# A nanobody against a YdhG-like domain-containing protein

The target was a YdhG-like domain-containing protein from Alphaproteobacteria.

Target sequence: MSNDIAKFCTMVEDRFTPTIKALANIILQNDAAAIRSIGKMMSSDALLYCQQDIMKYAITCHAKHISLHLMPIYCYADIHTKYKNLIKAGKFQKGCINFSNLDDIPLMEIGQMIVECAAKPYPTQYQLDRLLK

Starting nanobody, numbered sequentially rather than by an antibody scheme: QVQLVESGGGLVQAGGSLRLSCAASGSTFRFKSMGWYRQAPGKQREVVATSINDRYIKYADSVKGRFTISRDNDKNTVDLQMNNLKPEDTADYYCRALYSNFDDDDTEYWGQGTQVTVSS

The two are predicted to dock like this:
Amino acid sequence: MSNDIAKFCTMVEDRFTPTIKALANIILQNDAAAIRSIGKMMSSDALLYCQQDIMKYAITCHAKHISLHLMPIYCYADIHTKYKNLIKAGKFQKGCINFSNLDDIPLMEIGQMIVECAAKPYPTQYQLDRLLK
Amino acid sequence: QVQLVESGGGLVQAGGSLRLSCAASGSTFRFKSMGWYRQAPGKQREVVATSINDRYIKYADSVKGRFTISRDNDKNTVDLQMNNLKPEDTADYYCRALYSNFDDDDTEYWGQGTQVTVSS
């Protein structure tokens, strides 16, 4: 069995490890269709979660923050708007949340967001239209 | 620097077969989709086949049942098996690869093309 979380954590500073493990487990617990592996986003190592071999979530680690990437919030504006209003710790981009302060990660709200992401169709028709043009 | 290199074009009689191949180099990432386009003299470039993976594939109506696209995502390669070729399939064939990040910032890469000529 692959231990992708432990392997990914050897690639990052120890201070990020508790948050990476918490986020990785929340995705596992709340979206069973998303299959985890270690991979790349551009040149960065990433903990990837794919549904139907199309990336749905990713965790990347940077010098001063952790990014949680969620293709569903990029594709479904209602989820993005709802959780941007509910999750005050972290900086929302169009398709990710950047966590610089690791002490106040709102894991319950993130879990609820993943449940809503899991309930939406994936891959999205928007993605298919863009990628299969 | 990313480069796409096509191979496998040539001259073939109608009813024959060709296999086109495209290999990407200079990339450390997996492309989100790869595909084949063609352009006949005096016509607009058109999609022939595109693939995200084995499950999500699109074919032009004119090639369905005759052409088969396949990808090796680990090697960043895409092939096009062309069977039962017709003179209407005569064109320059171009490999296309797409990388997309989360910011709507899609990057397209194109090969230089390979000529396919189907004689009567």
């Amino acid at each position: 069995m692959s231990n992708d979380i432990a392997k990914f954590c050897t690639m990052v500073e120890d201070r990020f490890t508790p948050t990476i493990k918490a986020l990785a487990n929340i995705i596992l617990q709340n979206d069973a269709a998303a299959i985890r592996s270690i991979g790349k986003m551009m040149s960065s190592d990433a903990l990837l979660y794919c549904q139907q071999d199309i990336m749905k979530y990713a965790i990347t680690c940077h010098a001063k923050h952790i990014s949680l990437h969620l293709m569903p919030i990029y594709c479904y504006a209602d989820i993005h708007t709802k959780y941007k209003n509910l999750i005050k710790a972290g900086k929302f981009q169009k398709g990710c949340i950047n966590f610089s302060n690791l002490d106040d990660i709102p894991l319950m709200e993130i879990g609820q967001m993943i449940v809503e992401c899991a309930a939406k169709p994936y891959p999205t028709q928007y993605q298919l239209d863009r990628l299969l043009k | 620097q990313v480069q796409l290199v096509e191979s496998g074009g040539g001259l073939v009689q109608a009813g024959g077969s060709l296999r086109l191949s495209c290999a990407a180099s200079g990339s450390t990432f997996r492309f989100k989709s790869m595909g084949w386009y063609r352009q006949a003299p005096g016509k607009q470039r058109e999609v022939v086949a595109t693939s995200i993976n084995d499950r999500y594939i699109k074919y032009a109506d004119s090639v369905k049942g005759r052409f088969t696209i396949s990808r090796d995502n680990d090697k960043n390669t895409v092939d096009l098996q062309m069977n039962n070729l017709k003179p209407e399939d005569t064109a320059d064939y171009y490999c296309r690869a797409l990388y997309s990040n989360f910011d709507d910032d899609d990057t397209e890469y194109w090969g230089q093309g390979t000529q396919v000529t189907v004689s009567s």

All structures and binding effects described here were predicted by computation, and none was measured in a laboratory.

## Contacts across the binder's loops

The first design changed aspartate 103 to glutamate in the binder's CDR3, where the aspartate only grazed the target's Tyr74. Relative to the starting nanobody, which served as the initial reference, the predicted interaction was neither stronger nor weaker. Glu103 hydrogen-bonded to Tyr74 through its backbone and rested against target Gly95, while binder Ser100 lost its hydrogen bond to target Arg130. Gains and losses may have cancelled, and the aspartate stayed.

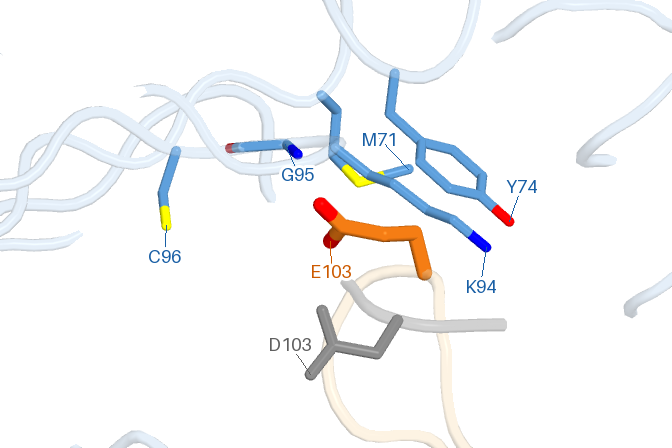
Aspartate 103 to glutamate, with the old side chain in gray, the new one in orange, and target residues including Tyr74, Lys94 and Gly95 in blue. Each close-up shows one of several predicted models, with close polar atoms joined by dashes; only those that persist from model to model count as bonds in the text.

In CDR1, phenylalanine 29 to isoleucine replaced a ring that lay against the target's Met42. The computed outcome was flat for binding, and the mutation was not kept. Ile29 found no consistent partner, suggesting that the ring's contact contributed little at this stage.

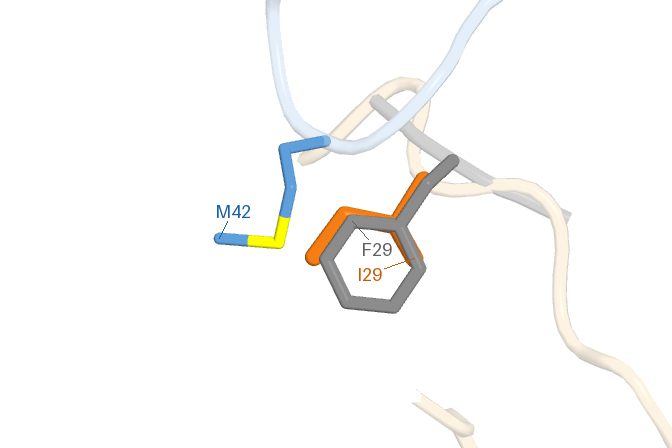
Phenylalanine 29 to isoleucine, beside target Met42.

Threonine 50 to phenylalanine altered a CDR2 residue that sat against the target's Leu132 and hydrogen-bonded to its backbone. In the prediction, this strongly disfavored complex formation, so Thr50 remained. The mutant could not be placed reliably on the target, leaving its contacts unknown. Probably the ring was too bulky for the site, and it also lacked the hydroxyl of threonine.

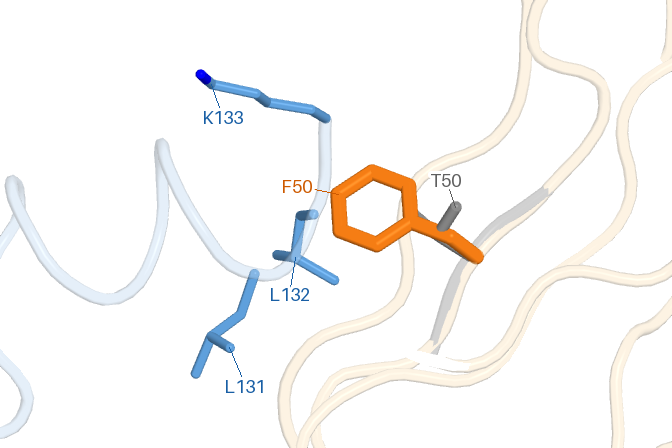
Threonine 50 to phenylalanine, with the variant superposed on the earlier pose near target Leu131, Leu132 and Lys133.

Threonine 107 to isoleucine changed a CDR3 residue with no persistent contact to the target. The predicted affinity improved, and this design became the reference. Ile107 made no regular contact either, but binder Arg30 gained a salt bridge to target Asp53, while binder Ser100 lost its hydrogen bond to target Arg130. Nothing local explained the gain, which may have been indirect.

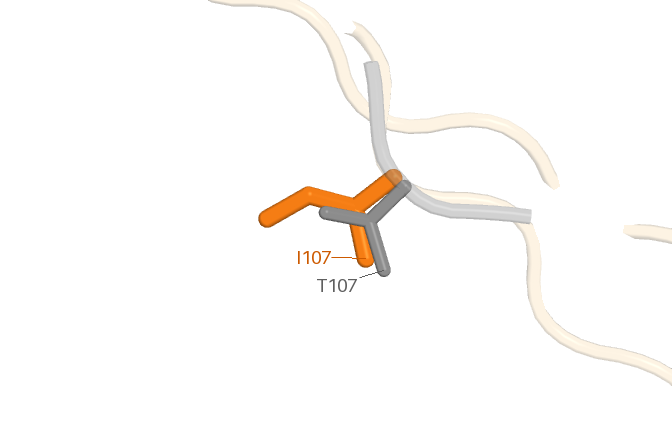
Threonine 107 to isoleucine, with no target residue near enough to be drawn.

## Around the target's Leu131 and Met42

Leucine 98 to proline replaced a CDR3 side chain that packed against the target's Leu131. The modelled interaction was much weaker than in the reference, and the leucine was retained. Pro98 did not engage the target, and binder Phe29, Lys32 and Asp103 lost their respective contacts with target Met42, Leu131 and Gly95. Proline restricts the backbone and has no amide hydrogen, so it probably distorted the base of the loop as well as removing a hydrophobic contact.

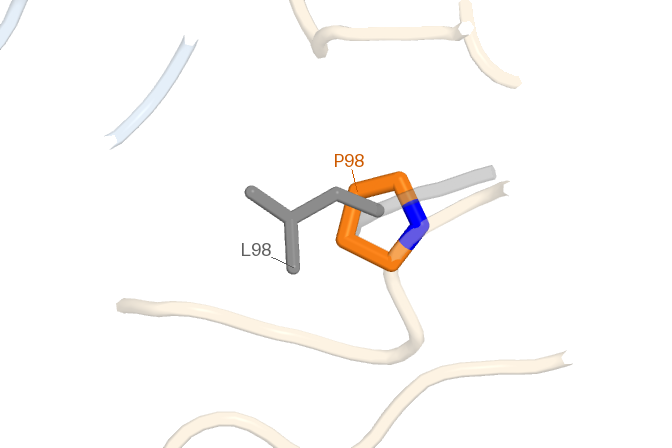
Leucine 98 to proline, with the old binder superposed on the new pose and no target residue close enough to show.

The target's Leu131 was also touched by CDR1, at the site of the next mutation, lysine 32 to glutamine. The computed outcome was positive for binding, and Gln32 joined Ile107 in the reference. The glutamine kept the Leu131 contact, while binder Arg55 stopped packing against target Gln52. No added contact accounted for the improvement, though a neutral amide may be cheaper than a charge to bury beside a leucine.

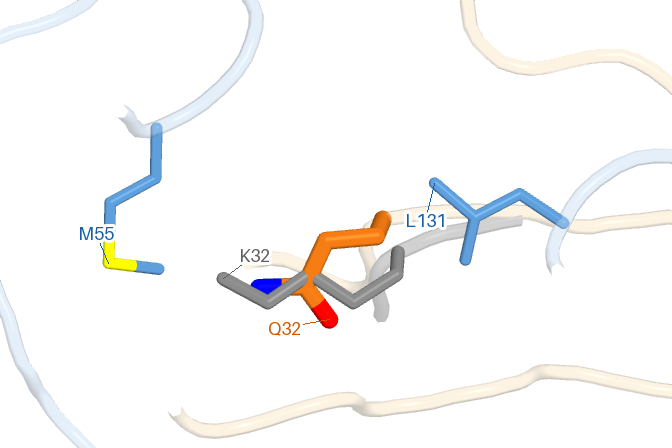
Lysine 32 to glutamine, with target Met55 and Leu131.

Phenylalanine 29 to leucine revisited the CDR1 ring, which now lay against both Lys40 and Met42 of the target. The mutation was predicted to disfavor complex formation and was dropped. Leu29 only brushed those residues, and target Asp53 lost its salt bridge with binder Arg30 and its hydrogen bond with framework Asn73. Since isoleucine had been tolerated earlier, the ring may have mattered more once this edge of the interface was more fully engaged, although leucine and isoleucine also differ in shape.

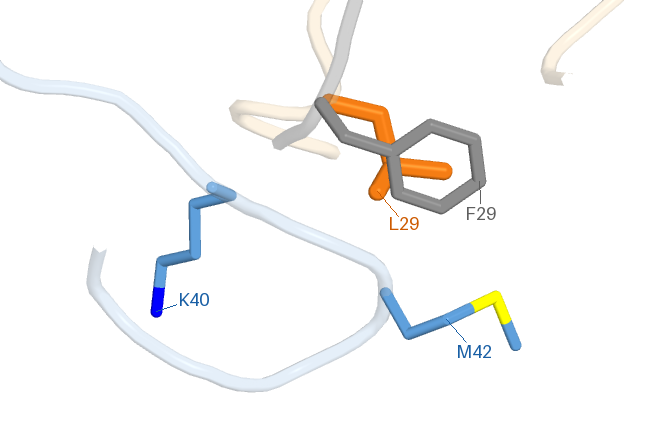
Phenylalanine 29 to leucine, next to target Lys40 and Met42.

At the end of CDR3, tyrosine 109 to arginine replaced a residue in marginal contact with the target's Met42. The expected affinity was conserved, and the reference stood. Arg109 had no stable partner, and binder Thr28 and Phe29 came away from target Lys40. Neither the tyrosine nor that Lys40 packing appeared to be essential.

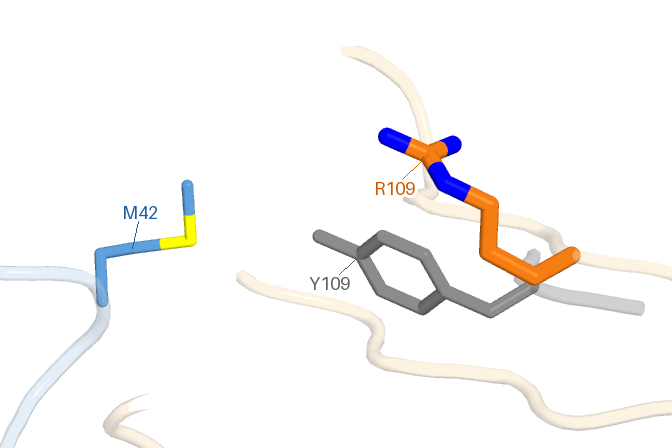
Tyrosine 109 to arginine, near target Met42.

## The middle of CDR3 and the flank of CDR2

Aspartate 104 to glutamate lengthened an acidic CDR3 side chain. In the starting model, Asp104 had hydrogen-bonded to target Tyr74 and Tyr126 and formed a salt bridge with target Arg130, but in the current reference it merely skimmed Tyr74 and Arg130. The predicted interaction was about as strong as before, and the mutation was not adopted. Glu104 made no lasting contact, and binder Asn73 lost its bond to target Asp53. The longer reach apparently offered nothing useful.

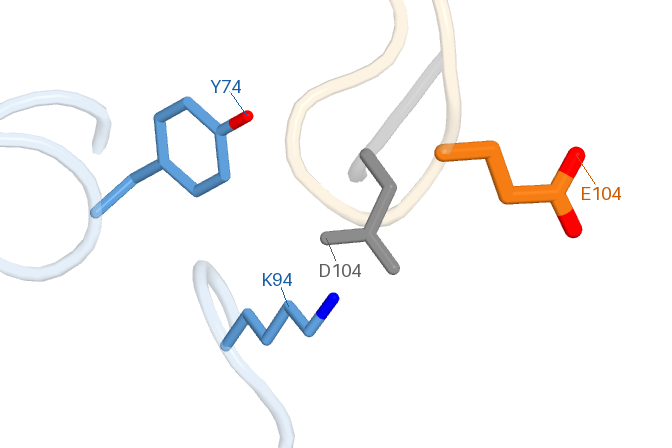
Aspartate 104 to glutamate, with target Tyr74 and Lys94.

Phenylalanine 102 to tryptophan enlarged a CDR3 ring nestled among the target's Met41, Met55, His69 and Met71. Computed binding was level with the reference, which kept its phenylalanine. Of those partners Trp102 retained only Met71, lying instead against target Tyr74, Tyr126, Gln127, Arg130 and Leu131. Binder Arg55 also took over from Tyr56 in packing against target Gln52. The larger ring seemed to trade one surface for another of similar value.

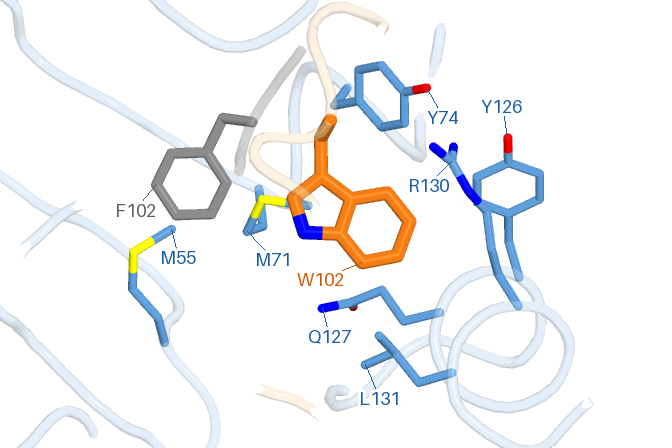
Phenylalanine 102 to tryptophan, among target residues including Met55, Met71, Tyr74, Tyr126 and Arg130.

In CDR2, tyrosine 56 to arginine replaced a residue that hydrogen-bonded to the target's Gln52 and lay across Gln52, Ile54, Pro123 and Leu128. Complex formation was disfavored in the prediction, so the tyrosine stayed. Arg56 kept the hydrogen bond but packed only against Leu128. Target Asp53 exchanged binder Arg30 and Asn73 for Asn53, binder Phe29 left target Lys40, and binder Arg96 came close to the similarly charged target Lys133. A flexible, charged chain was probably a poor cover for this largely hydrophobic patch.

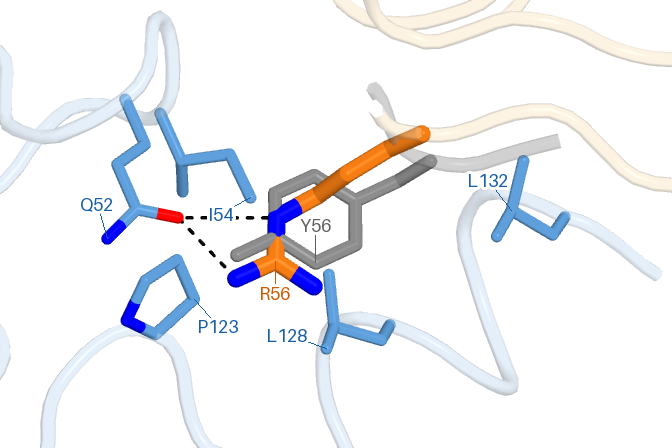
Tyrosine 56 to arginine, with target Gln52, Ile54, Pro123, Leu128 and Leu132.

Phenylalanine 102 to histidine put a smaller, more polar ring in place of the one contacting target Met41, Met55, His69 and Met71. The modelled affinity was essentially unchanged, as was the reference. His102 packed against Met71 alone, and binder Arg55 settled against target Gln52. The contacts did not explain why losing so much packing cost so little.

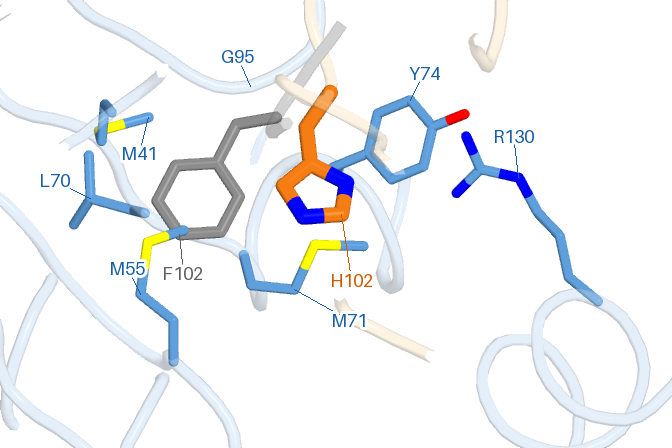
Phenylalanine 102 to histidine, with target residues including Met41, Met55, Met71 and Tyr74.

Isoleucine 107 to threonine restored the original CDR3 residue at a position that by now touched the target's Met42. The predicted interaction was neither stronger nor weaker, and Ile107 was carried on. Thr107 lost the Met42 contact, and binder Phe29 lost its packing on target Lys40. The earlier benefit of isoleucine thus did not reappear with Gln32 present, so it may have depended on the background.

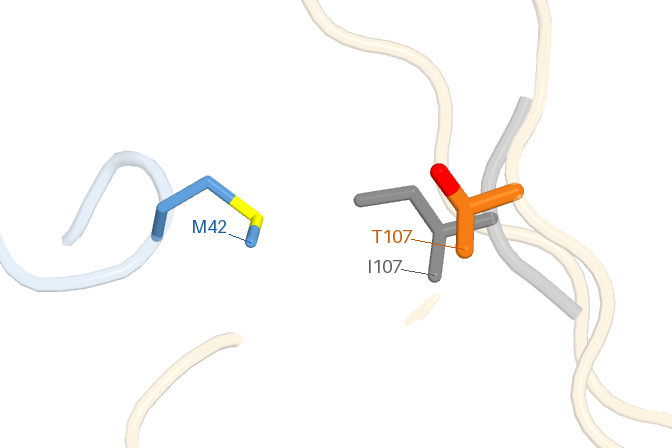
Isoleucine 107 to threonine, beside target Met42.

Phenylalanine 102 to tyrosine added a hydroxyl to the CDR3 ring in the target's methionine-rich site around His69. The computed outcome was flat, and Phe102 remained. Tyr102 leaned on target Met71 and Tyr74, while binder Thr28 and Phe29 parted from target Lys40. Every ring tried here reached Met71, which may have been enough to make them interchangeable.

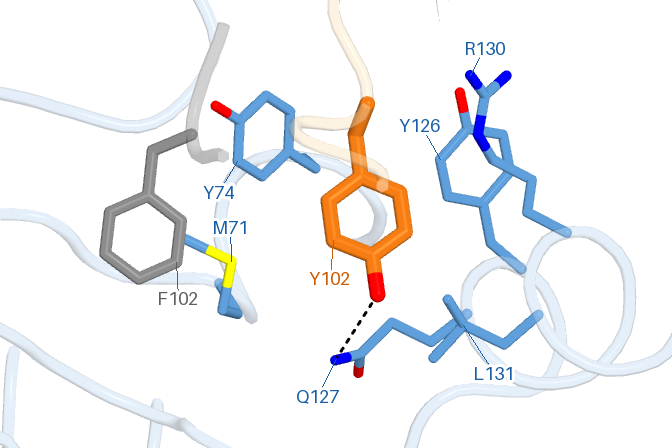
Phenylalanine 102 to tyrosine, with the old binder superposed on the new pose near target residues including Met71, Tyr74 and Arg130.

Aspartate 103 to serine removed a CDR3 charge that lightly touched the target's Tyr74 and Gln93. In the model this left complex formation unaffected, and the serine was not taken forward. Ser103 held no regular contact. Together with the glutamate result, this suggested that the side chain had contributed little so far.

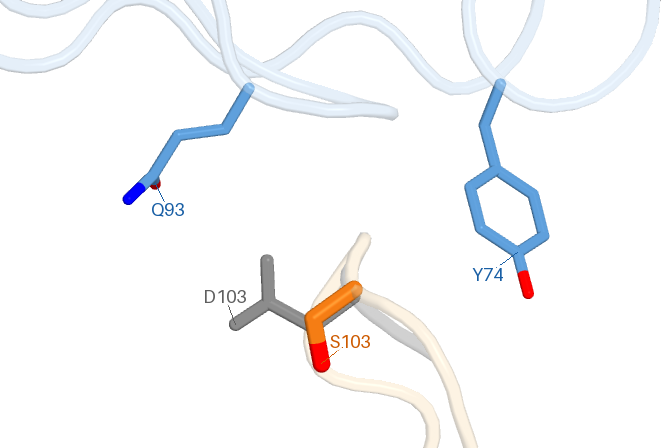
Aspartate 103 to serine, near target Tyr74 and Gln93.

Aspartate 104 to glycine deleted the neighboring side chain, which had only glancing contact with target Tyr74 and Arg130. The predicted affinity improved greatly, and this design became the reference. Gly104 itself still hardly met the target. Elsewhere, binder Gln32 reached target Met55, binder Phe102 reached target Ala58, and binder Asp103 hydrogen-bonded to target Gln93, although binder Tyr56 stopped packing against target Gln52. Glycine may have allowed a backbone shape that seated the loop more closely, or spared it a poorly paired charge. Glutamate would have done neither.

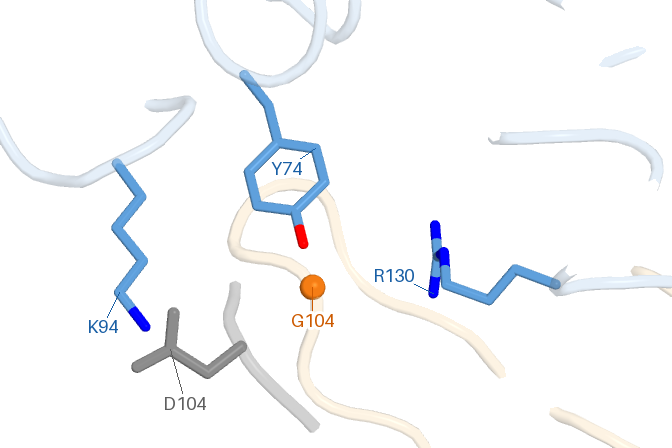
Aspartate 104 to glycine, with target Tyr74, Lys94 and Arg130.

## Hydrophobic contacts of CDR2 and CDR3

Isoleucine 52 to tyrosine changed a CDR2 side chain lodged among the target's Ile54, Leu128, Leu131 and Leu132. The modelled interaction was far weaker than in the reference, and the isoleucine was kept. Tyr52 touched target Ile54, Gln127 and Leu131 but no longer Leu128 or Leu132. Binder Gln32 also lost target Leu131, and the hydrogen bond from binder Ser100 to target Arg130, present again in the reference, broke. A long ring with a polar tip probably could not fit this aliphatic cluster.

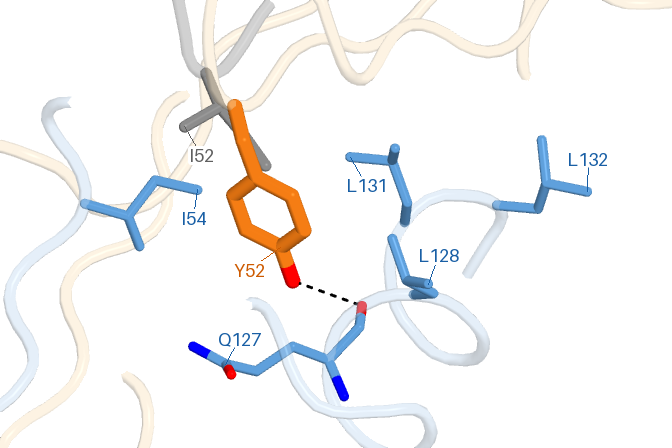
Isoleucine 52 to tyrosine, among target Ile54, Gln127, Leu128, Leu131 and Leu132.

Tyrosine 99 to leucine replaced a CDR3 ring resting on the target's Met42. The computed outcome was strongly negative for binding, and the mutation was discarded. Leu99 still touched Met42, now joined by binder Asn101, but binder Asp103 lost its hydrogen bond to target Gln93 and its packing against target Lys94. Because the local contact survived, the tyrosine may have been supporting the shape of the loop.

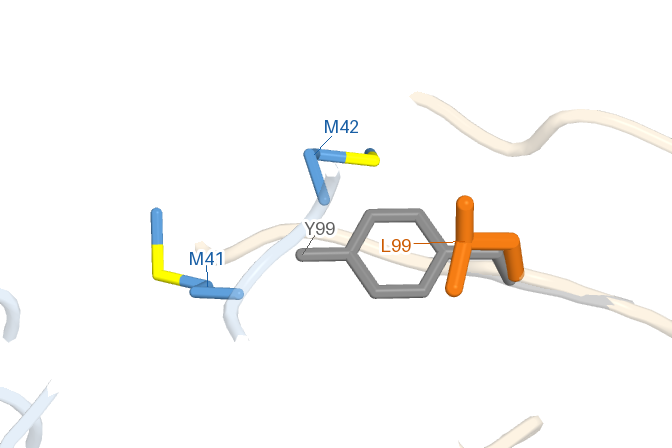
Tyrosine 99 to leucine, beside target Met41 and Met42.

## The interface as a whole

The best design combined lysine 32 to glutamine, aspartate 104 to glycine and threonine 107 to isoleucine. It was predicted to bind far better than the starting nanobody, and its interface was modelled with confidence.

Final sequence: QVQLVESGGGLVQAGGSLRLSCAASGSTFRFQSMGWYRQAPGKQREVVATSINDRYIKYADSVKGRFTISRDNDKNTVDLQMNNLKPEDTADYYCRALYSNFDGDDIEYWGQGTQVTVSS

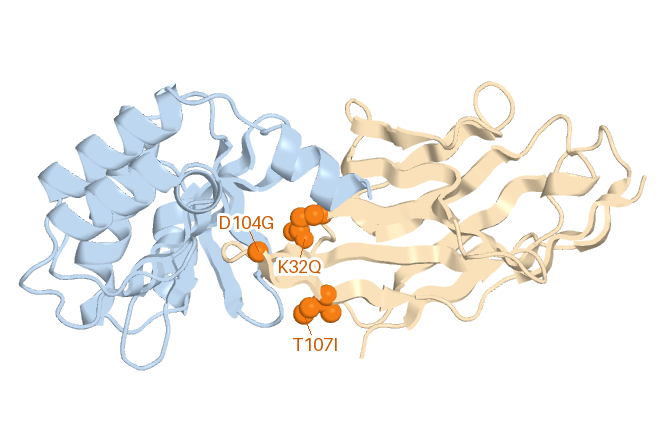
The final complex, with the target in pale blue, the binder in pale orange and the mutated positions 32, 104 and 107 as orange spheres.

The predictions favored a close hydrophobic fit around the target's Leu128, Leu131 and Leu132, together with nearby Ile54. On the binder, that meant a small hydroxyl-bearing residue at 50, aliphatic side chains at 52 and 98, an aromatic ring at 56, and neutral glutamine rather than lysine at 32. Binder Ser33 and Tyr37 hydrogen-bonded to the target's C-terminal backbone, and binder Asp106 paired with target Arg130, though none of these was tested by mutation.

Against the target's Met42, the models preferred tyrosine at binder position 99 and, less consistently, phenylalanine at 29 and isoleucine at 107. In the middle of CDR3 they strongly favored glycine over an acid at 104. Position 102 accepted every aromatic ring tried, and positions 103 and 109 tolerated their substitutions, all tested before Gly104 was introduced.

The changes to avoid, by these predictions, were bulky rings at binder positions 50 and 52, proline at 98 and leucine at 99, followed by arginine at 56 and leucine at 29. Direct contact alone was an unreliable guide, since the well-packed Phe102 could be exchanged at little predicted cost, while the largest predicted gain came at a residue that scarcely touched the target.